Researcher: This site on holo-[acyl-carrier-protein] synthase from a Gemmatimonadales bacterium mixes hydrophobic side chains with several arginines. A binder has to cover the greasy surface while leaving those charges with partners or with water.

The target sequence is MVSSVTLIGVGIDLIDLERVRTLLARKGEQAMTRFFSAGERDYLATRPDATGHAAARIAAKEAVYKAMQALDGARAIGWREIEVSRDGEGKPAIALHGLAARLSDESGGLRIQVSLTHSATSAGAIAIVEAP

The starting minibinder, 64 residues long, is MLTKEERNALADKAEKLGREGKIEELLAVRDSVNPEGSEAQAETFEYIDFLMPRFKAQVEAENQ

A model of the two together, with the target as the first chain:
């Protein structure tokens, strides 16, 4: 039986792959460390198309960030506090850390669903954030 | 020439200004860095410039 849930928000983000490619072309150390956890960087290092995967993950972080903005204090959430991980089936999932995790705990444990995609020129993500 | 510490300070300041919606001050931080200078300066400029559309869109959405 589906119980009632509270919709916190929906977020969507689109990002131009060329902007990400430019950002990463200068070895990208600053961007990589500011956007991504060590685990995310390890994953991206295994990908033949790192730009597309990086862009999709930035879009996902942004989509989740936007979806959380109804929560008081959410404006201060950092990029690495919204980690794109993989679930047991290998699908993208979200792990929250720091302030984002605290806001989730204060809301009773947020449920976050994401969908990621990219083409030759763009990456996008949608996020749905619900409280129990 | 930017040290690692100076690059991080500029990036931190830019992110804070952006989150606060202070777009003119954010632009000033970006423009304080020479994109045609050292590799560190160019990288820092491009990082801050990458953040610009996100923060501008956020301010515009909040003003609707």
């Amino acid at each position: 039986m589906v119980s009632s849930v509270t919709l916190i928000g929906v977020g969507i983000d689109l990002i131009d792959l060329e902007r990400v490619r430019t950002l990463l072309a200068r070895k990208g150390e600053q961007a990589m460390t500011r956007f991504f956890s060590a685990g995310e960087r390890d994953y991206l290092a295994t990908r033949p198309d790192a730009t597309g995967h990086a862009a999709a993950r930035i879009a996902a972080k942004e989509a989740v960030y936007k979806a959380m903005q109804a929560l008081d204090g959410a404006r201060a959430i950092g990029w690495r506090e919204i980690e794109v991980s993989r679930d047991g089936e290998g699908k993208p999932a979200i792990a929250l850390h720091g302030l984002a995790a605290r806001l989730s705990d204060e809301s009773g444990g947020l449920r976050i669903q994401v969908s990621l995609t990219h083409s030759a020129t763009s990456a996008g993500a949608i996020a749905i954030v619900e409280a129990p | 020439m930017l040290t690692k510490e100076e690059r991080n300070a500029l990036a931190d300041k830019a992110e804070k200004l952006g989150r606060e919606g202070k777009i003119e001050e954010l632009l000033a931080v970006r423009d304080s860095v020479n994109p045609e200078g050292s590799e560190a300066q160019a990288e820092t400029f491009e990082y801050i410039d990458f953040l610009m559309p996100r923060f501008k869109a956020q301010v515009e959405a909040e003003n609707q």

Modeller: All structures and binding effects here are computed predictions, not laboratory measurements. The binder uses its first and third helices. On the first, Asp12 and Glu15 pair with target Arg34. On the third, Tyr47 and Phe50 cover a hydrophobic patch around target Leu23 and Phe35. Each step edits the running best and is compared with it.

Researcher: The first step is A11L+R54P. Binder Ala11 rests on target Arg34, while binder Arg54 pairs with target Glu62 and lies against Tyr65 and Trp79. What happens?

Modeller: Computed binding goes down, so the starting design stays. The variant has no reliable placement on the target. Proline probably disturbs the third helix, though the larger leucine could also contribute.

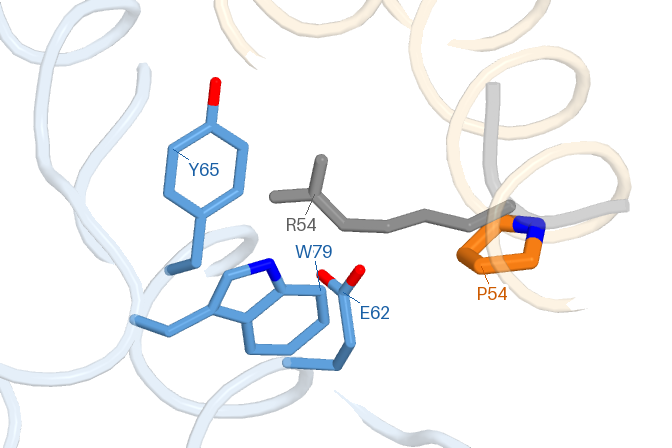
R54P near target Glu62, Tyr65 and Trp79, with the old side chain gray, the new one orange and target residues blue. Each close-up shows one of several predicted models, with close polar atoms joined by dashes; the text goes by what most predictions agree on, which may be fewer bonds.

Researcher: What about R7N+R54L? It replaces the same Arg54, along with binder Arg7, which makes a backbone hydrogen bond with target Gln30.

Modeller: The pair is predicted to be harmless, but is not kept. Both new residues only graze the target, while binder Arg19 gains contact with target Trp79, and binder Gln58 with target Tyr65. These may compensate, and the Arg54 salt bridge appears dispensable here.

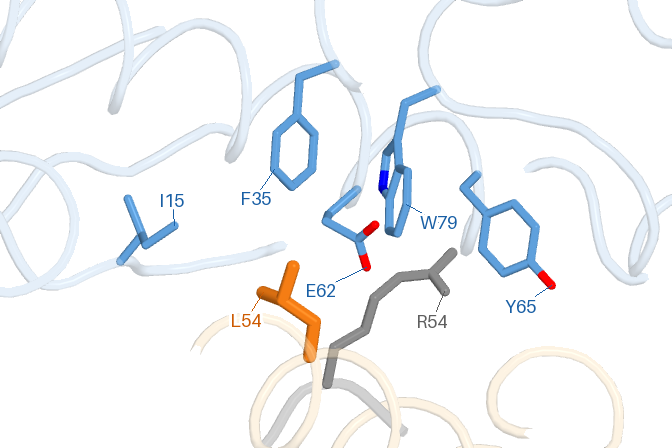
R54L with target Ile15, Phe35, Glu62, Tyr65 and Trp79.

Researcher: A42G removes the methyl group that binder Ala42 sets against target Arg26. Does it matter?

Modeller: Computed binding is about level, and alanine stays. Glycine hardly reaches Arg26, which suggests that this small contact contributes little.

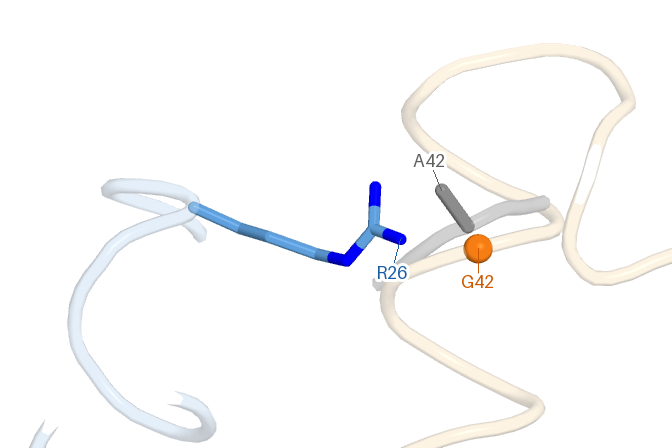
A42G beside target Arg26.

Researcher: R7Q+F50Y changes Arg7 again, plus binder Phe50, which sits among target Ile15, Arg19, Val20, Leu23, Phe35 and Ile58. How does it fare?

Modeller: It scores alongside the running best and is not adopted. Binder Gln7 retains the backbone hydrogen bond. Tyr50 still meets target Arg19, Leu23 and Phe35 but loses the others, so an aromatic ring covering that part of the patch may be enough.

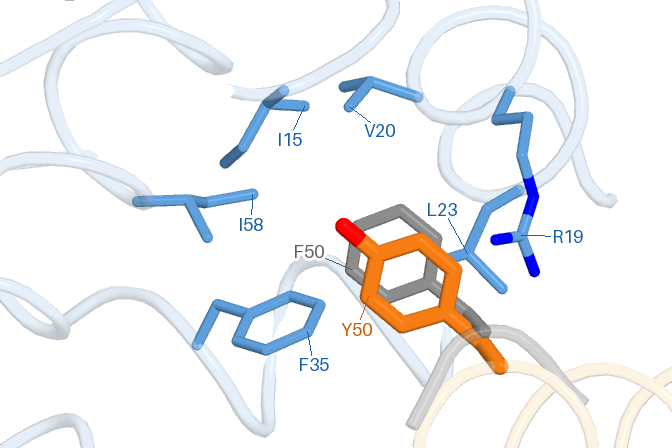
F50Y among target Ile15, Arg19, Val20, Leu23, Phe35 and Ile58.

Researcher: Y47E+F50L replaces Phe50 together with binder Tyr47, whose ring touches target Leu23, Ala31, Arg34 and Phe35. What is the result?

Modeller: The pair is strongly disfavored by the calculation, and no dependable complex emerges. It removes both rings and puts a charge against hydrophobic surface. Either could be costly, and this step cannot separate them.

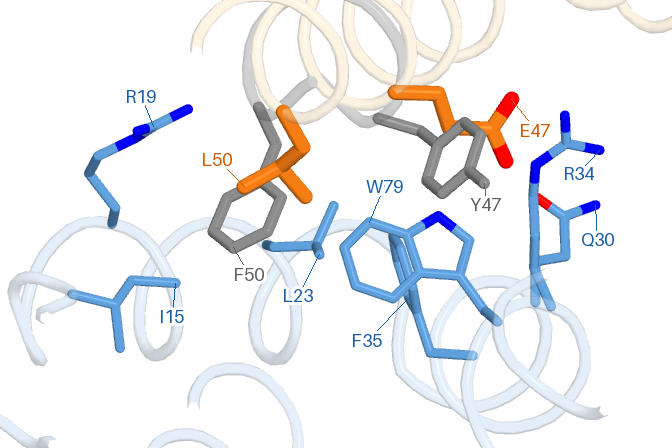
Y47E+F50L facing target Ile15, Arg19, Leu23, Arg34, Phe35 and Trp79.

Researcher: And E20W+Y47I? Binder Glu20 only brushes target Arg75, and Tyr47 has the contacts just described.

Modeller: It scores far below the running best, with no trustworthy binding geometry. Isoleucine is hydrophobic but may be too short to span the surface that tyrosine covers. The added tryptophan could share the blame.

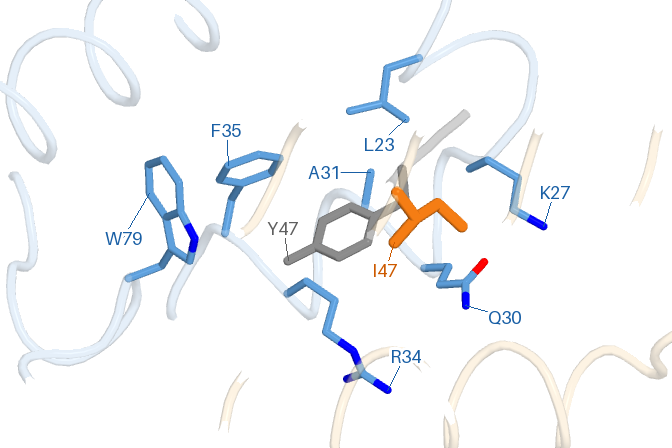
Y47I near target Leu23, Ala31, Arg34, Phe35 and Trp79.

Researcher: E46K+F50V puts valine at Phe50's place in the patch and reverses the charge of binder Glu46, which forms a salt bridge with target Arg26. What follows?

Modeller: Computed binding goes down sharply, and the binder's position becomes uncertain. Lysine would plausibly repel the arginine, while valine would fill much less of the patch. The starting design remains the running best.

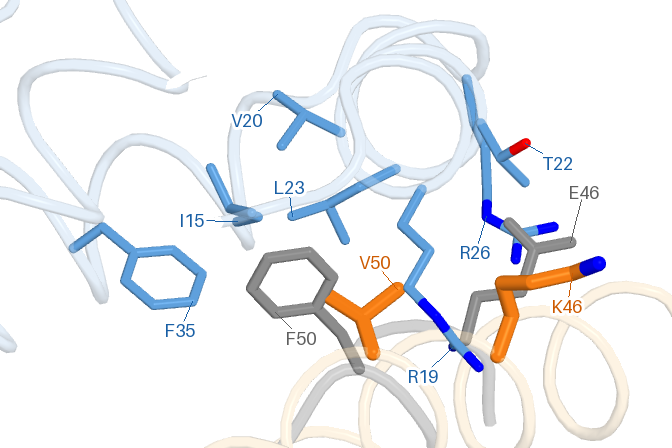
E46K+F50V with target Ile15, Arg19, Leu23, Arg26 and Phe35.

Researcher: In A40Q+F55Y, neither binder Ala40 nor Phe55, both on the third helix, has a consistent target contact. What does the calculation say?

Modeller: The pair is computed to be favorable and becomes the running best. Neither new residue touches the target steadily either. Elsewhere, binder Asn8 gains a hydrogen bond to target Gln30, and target Arg26 gains a salt bridge from binder Glu39 and contact with binder Glu43. The effect may be indirect, since contacts at the edited positions do not explain it.

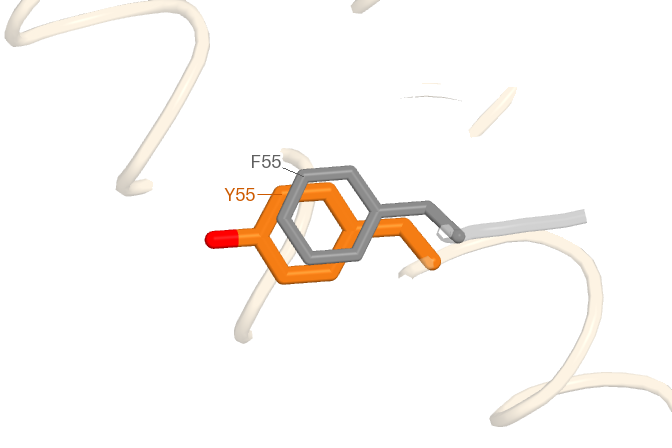
F55Y, with no target residue close enough to draw.

Researcher: Binder Glu43 now lies against target Arg26, Gly28 and Gln30, and hydrogen bonds to the backbone of Gln30 and Ala31. What does E43L do?

Modeller: It is predicted to be very harmful, leaving no convincing bound arrangement. Leucine cannot accept hydrogen bonds, and its bulk may shield those backbone groups from water.

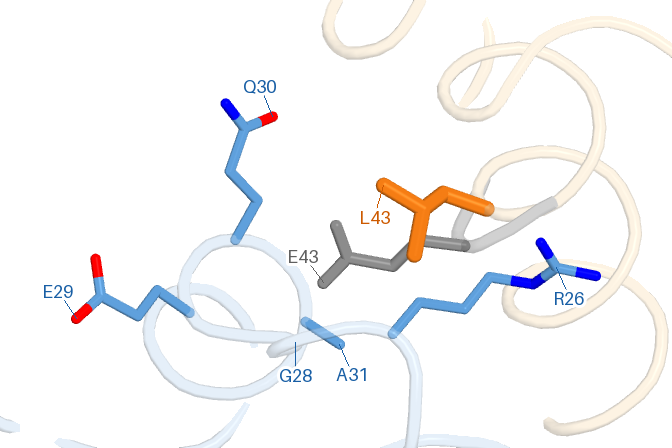
E43L beside target Arg26, Gly28, Glu29, Gln30 and Ala31.

Researcher: How about E43I, replacing the same glutamate against that stretch of backbone?

Modeller: It also scores far below the running best and cannot be placed reliably. Two differently branched side chains fare alike, suggesting that nonpolar bulk suits this polar spot poorly.

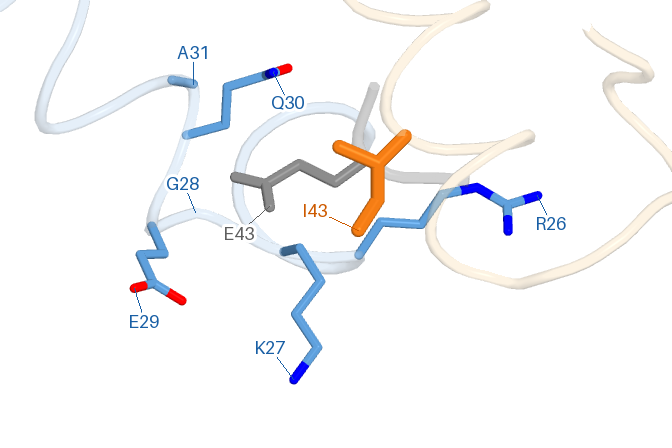
E43I beside the target stretch from Arg26 to Ala31.

Researcher: P53D changes binder Pro53, which sits in the third helix and touches target Arg19. How does that score?

Modeller: Computed binding goes up greatly, and the edit is carried forward. Asp53 forms a salt bridge with target Arg19, and binder Glu46 switches from target Arg26 to that same arginine. Surrounding its positive charge with carboxylates is the likely benefit, and removing proline may also steady the helix.

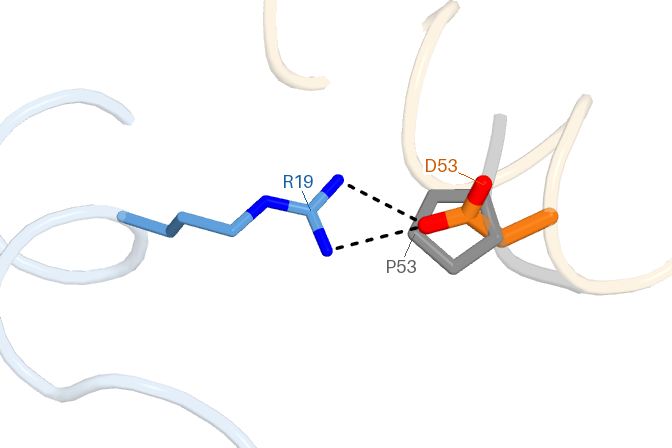
P53D next to target Arg19.

Researcher: Next is E15W+F50L. Binder Glu15 pairs with target Arg34, and binder Phe50 covers target Ile15, Arg19, Leu23, Phe35 and Ile58.

Modeller: This is computed to be strongly unfavorable. Trp15 touches target Gly78 in place of the salt bridge, and Leu50 keeps most of the patch but misses target Ile58. Binder Tyr47 also loses a hydrogen bond to target Trp79. Both lost charge pairing and poorer filling could matter.

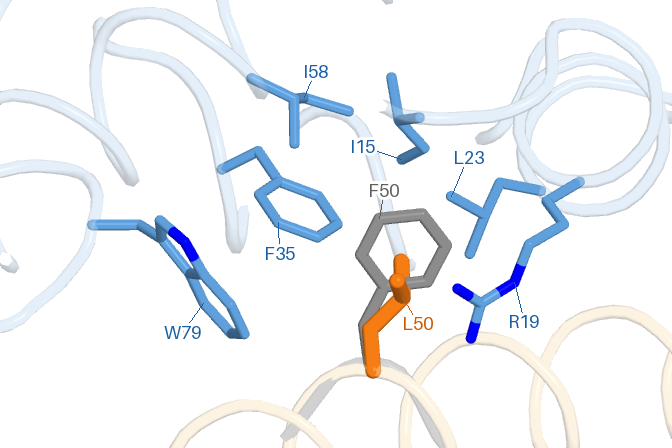
F50L among target Ile15, Arg19, Leu23, Phe35, Ile58 and Trp79.

Researcher: What of E46K+F50Q? Binder Glu46 now pairs with target Arg19 and touches Thr22 and Leu23, beside the patch that Phe50 covers.

Modeller: The calculation heavily disfavors it and gives no credible complex. Lysine would again face an arginine, and glutamine would bring a polar amide onto hydrophobic surface. Their separate costs are unknown.

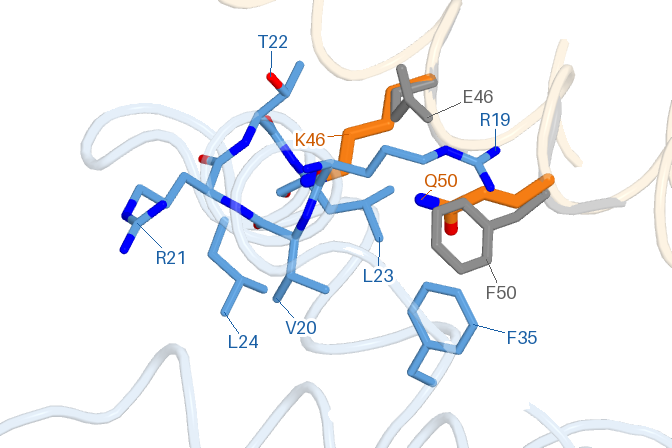
E46K+F50Q laid onto the earlier design's pose, near target Arg19, Thr22, Leu23 and Phe35.

Researcher: Consider E43A+Q58A. Binder Glu43 still bonds to the backbone of target Gln30 and Ala31. Binder Gln58 hydrogen bonds to target Gln69 and leans on Arg75.

Modeller: The pair scores above the running best and replaces it. Ala43 touches target Leu23, and Ala58 fits against target Tyr65 and Arg75. Neither edit can be credited alone, but the glutamate's hydrogen bonds appear not to be essential. Leucine and isoleucine probably suffer at position 43 from their size, which alanine avoids.

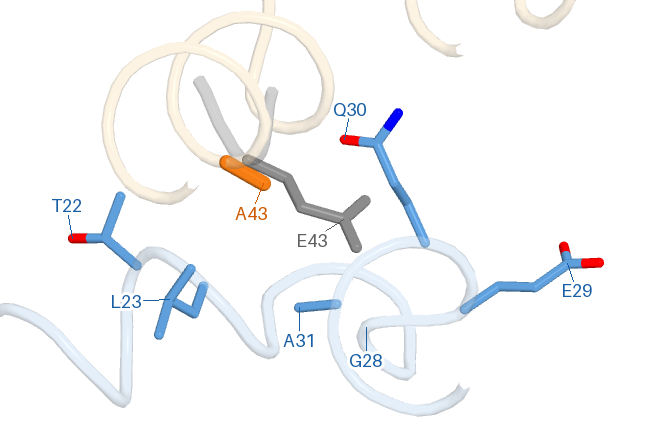
E43A near target Thr22, Leu23, Gly28, Gln30 and Ala31.

Researcher: In this running best, binder Tyr55 lies against target Arg75. What happens with Y55H?

Modeller: It is predicted to be harmful, so tyrosine stays. Histidine only skims target Tyr65 and Arg75, and binder Glu62 loses its packing against that arginine. Binder Phe50 gains contact with target Trp79, but the larger ring at position 55 seems to support Arg75 better.

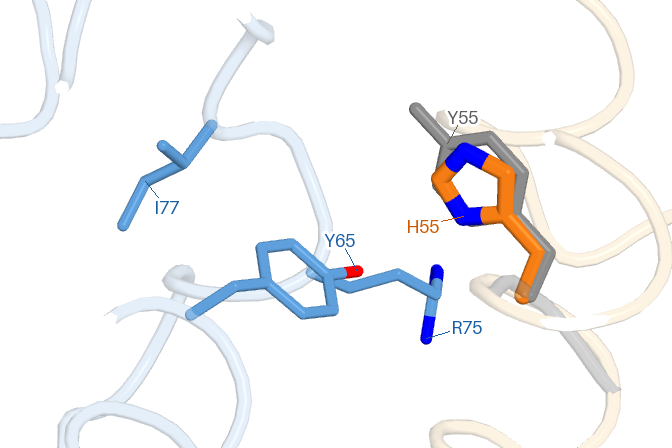
Y55H with target Tyr65, Arg75 and Ile77.

Researcher: F50D+R54M changes Phe50 in the patch and binder Arg54, which meets target Glu62, Tyr65 and Trp79 and now bonds to the backbone of Ile77. What is predicted?

Modeller: Computed binding goes down steeply, with no well-defined placement. Burying aspartate in the hydrophobic patch is the likelier cause, since leucine is tolerated at position 54 in an earlier design, but methionine is not cleared.

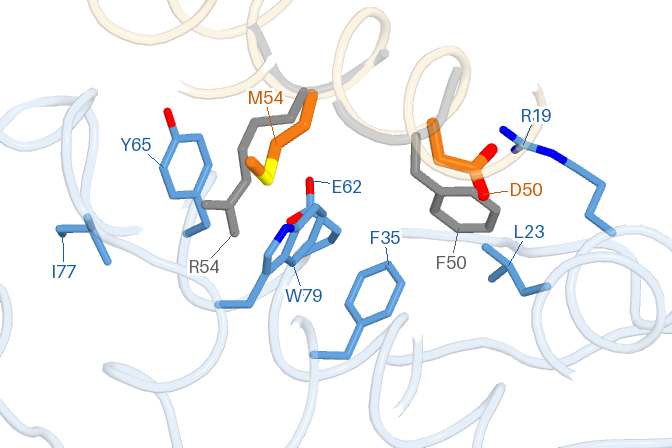
F50D+R54M laid onto the earlier design's pose, with target Arg19, Leu23, Phe35, Glu62, Tyr65 and Trp79.

Researcher: R54T+E62R alters that same Arg54 and the binder's own Glu62, which forms a salt bridge with target Arg75. How does it compare?

Modeller: It scores far below the running best. Thr54 hydrogen bonds to target Glu62 and still touches Tyr65 and Trp79. Binder Arg62 finds target Asp72 and the backbone of Gln69. These contacts apparently fail to replace the original salt bridges, and a positive charge near target Arg75 may add a penalty.

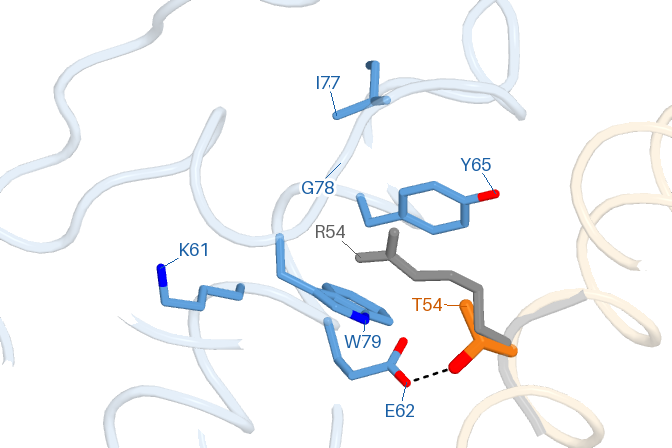
R54T near target Lys61, Glu62, Tyr65, Ile77 and Trp79.

Researcher: What about A58Y, where binder Ala58 sits against target Tyr65 and Arg75?

Modeller: It is computed to be unfavorable, and alanine stays. Tyr58 touches target Gln69 and Arg75 but not Tyr65, and binder Glu62 no longer packs against Arg75. The large ring may crowd this end of the interface.

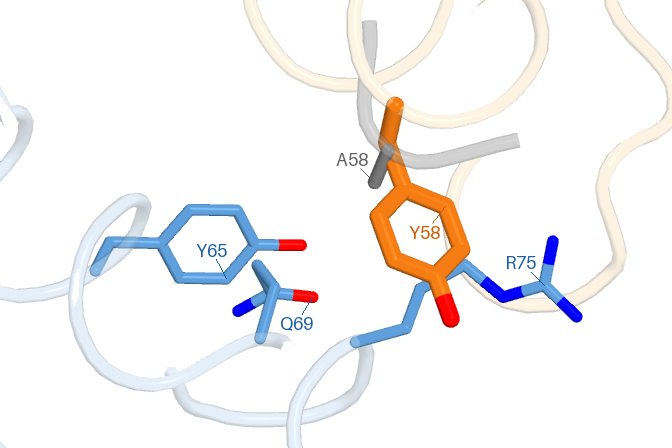
A58Y with target Tyr65, Gln69 and Arg75.

Researcher: Which design is best overall?

Modeller: The one carrying A40Q+E43A+P53D+F55Y+Q58A. Its computed binding is far above that of the start, and its interface is predicted with confidence.

Its sequence is MLTKEERNALADKAEKLGREGKIEELLAVRDSVNPEGSEQQAATFEYIDFLMDRYKAAVEAENQ

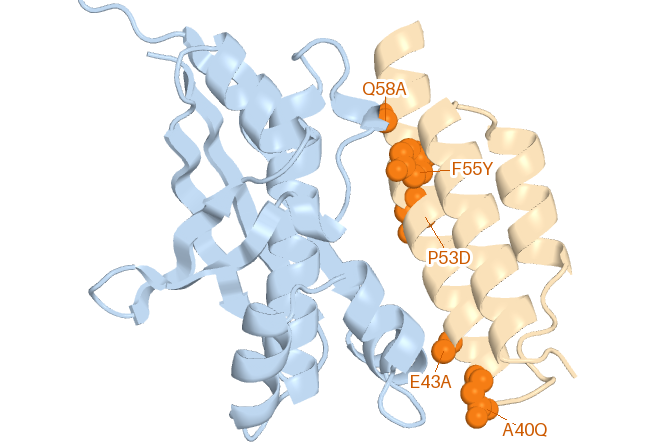
The final complex, with the target pale blue, the binder pale orange and side chains that differ from the start as orange spheres.

Researcher: So what does this target want from a binder?

Modeller: The predictions favor aromatic rings at binder positions 47 and 50, over target Leu23 and Phe35. Tyrosine is tolerated at 50, whereas every design lacking either ring scores far lower, though always with a second edit present.

Around that center, they favor acids facing the target's arginines: binder Asp12 and Glu15 for target Arg34, binder Glu46, Asp49 and Asp53 for target Arg19, and binder Glu62 for target Arg75. Asp53 has the clearest support, because its large predicted gain comes from a single edit. They also favor small residues at binder positions 43 and 58, and tyrosine over histidine at 55. Binder Arg54 suits target Glu62, Tyr65 and Trp79, but appears more replaceable than the central rings.

The predictions argue against bulky hydrophobic residues at 43, a large ring at 58 and small or charged replacements for the central aromatics. Less directly, they also argue against proline at 54 and positive charges facing the target's arginines.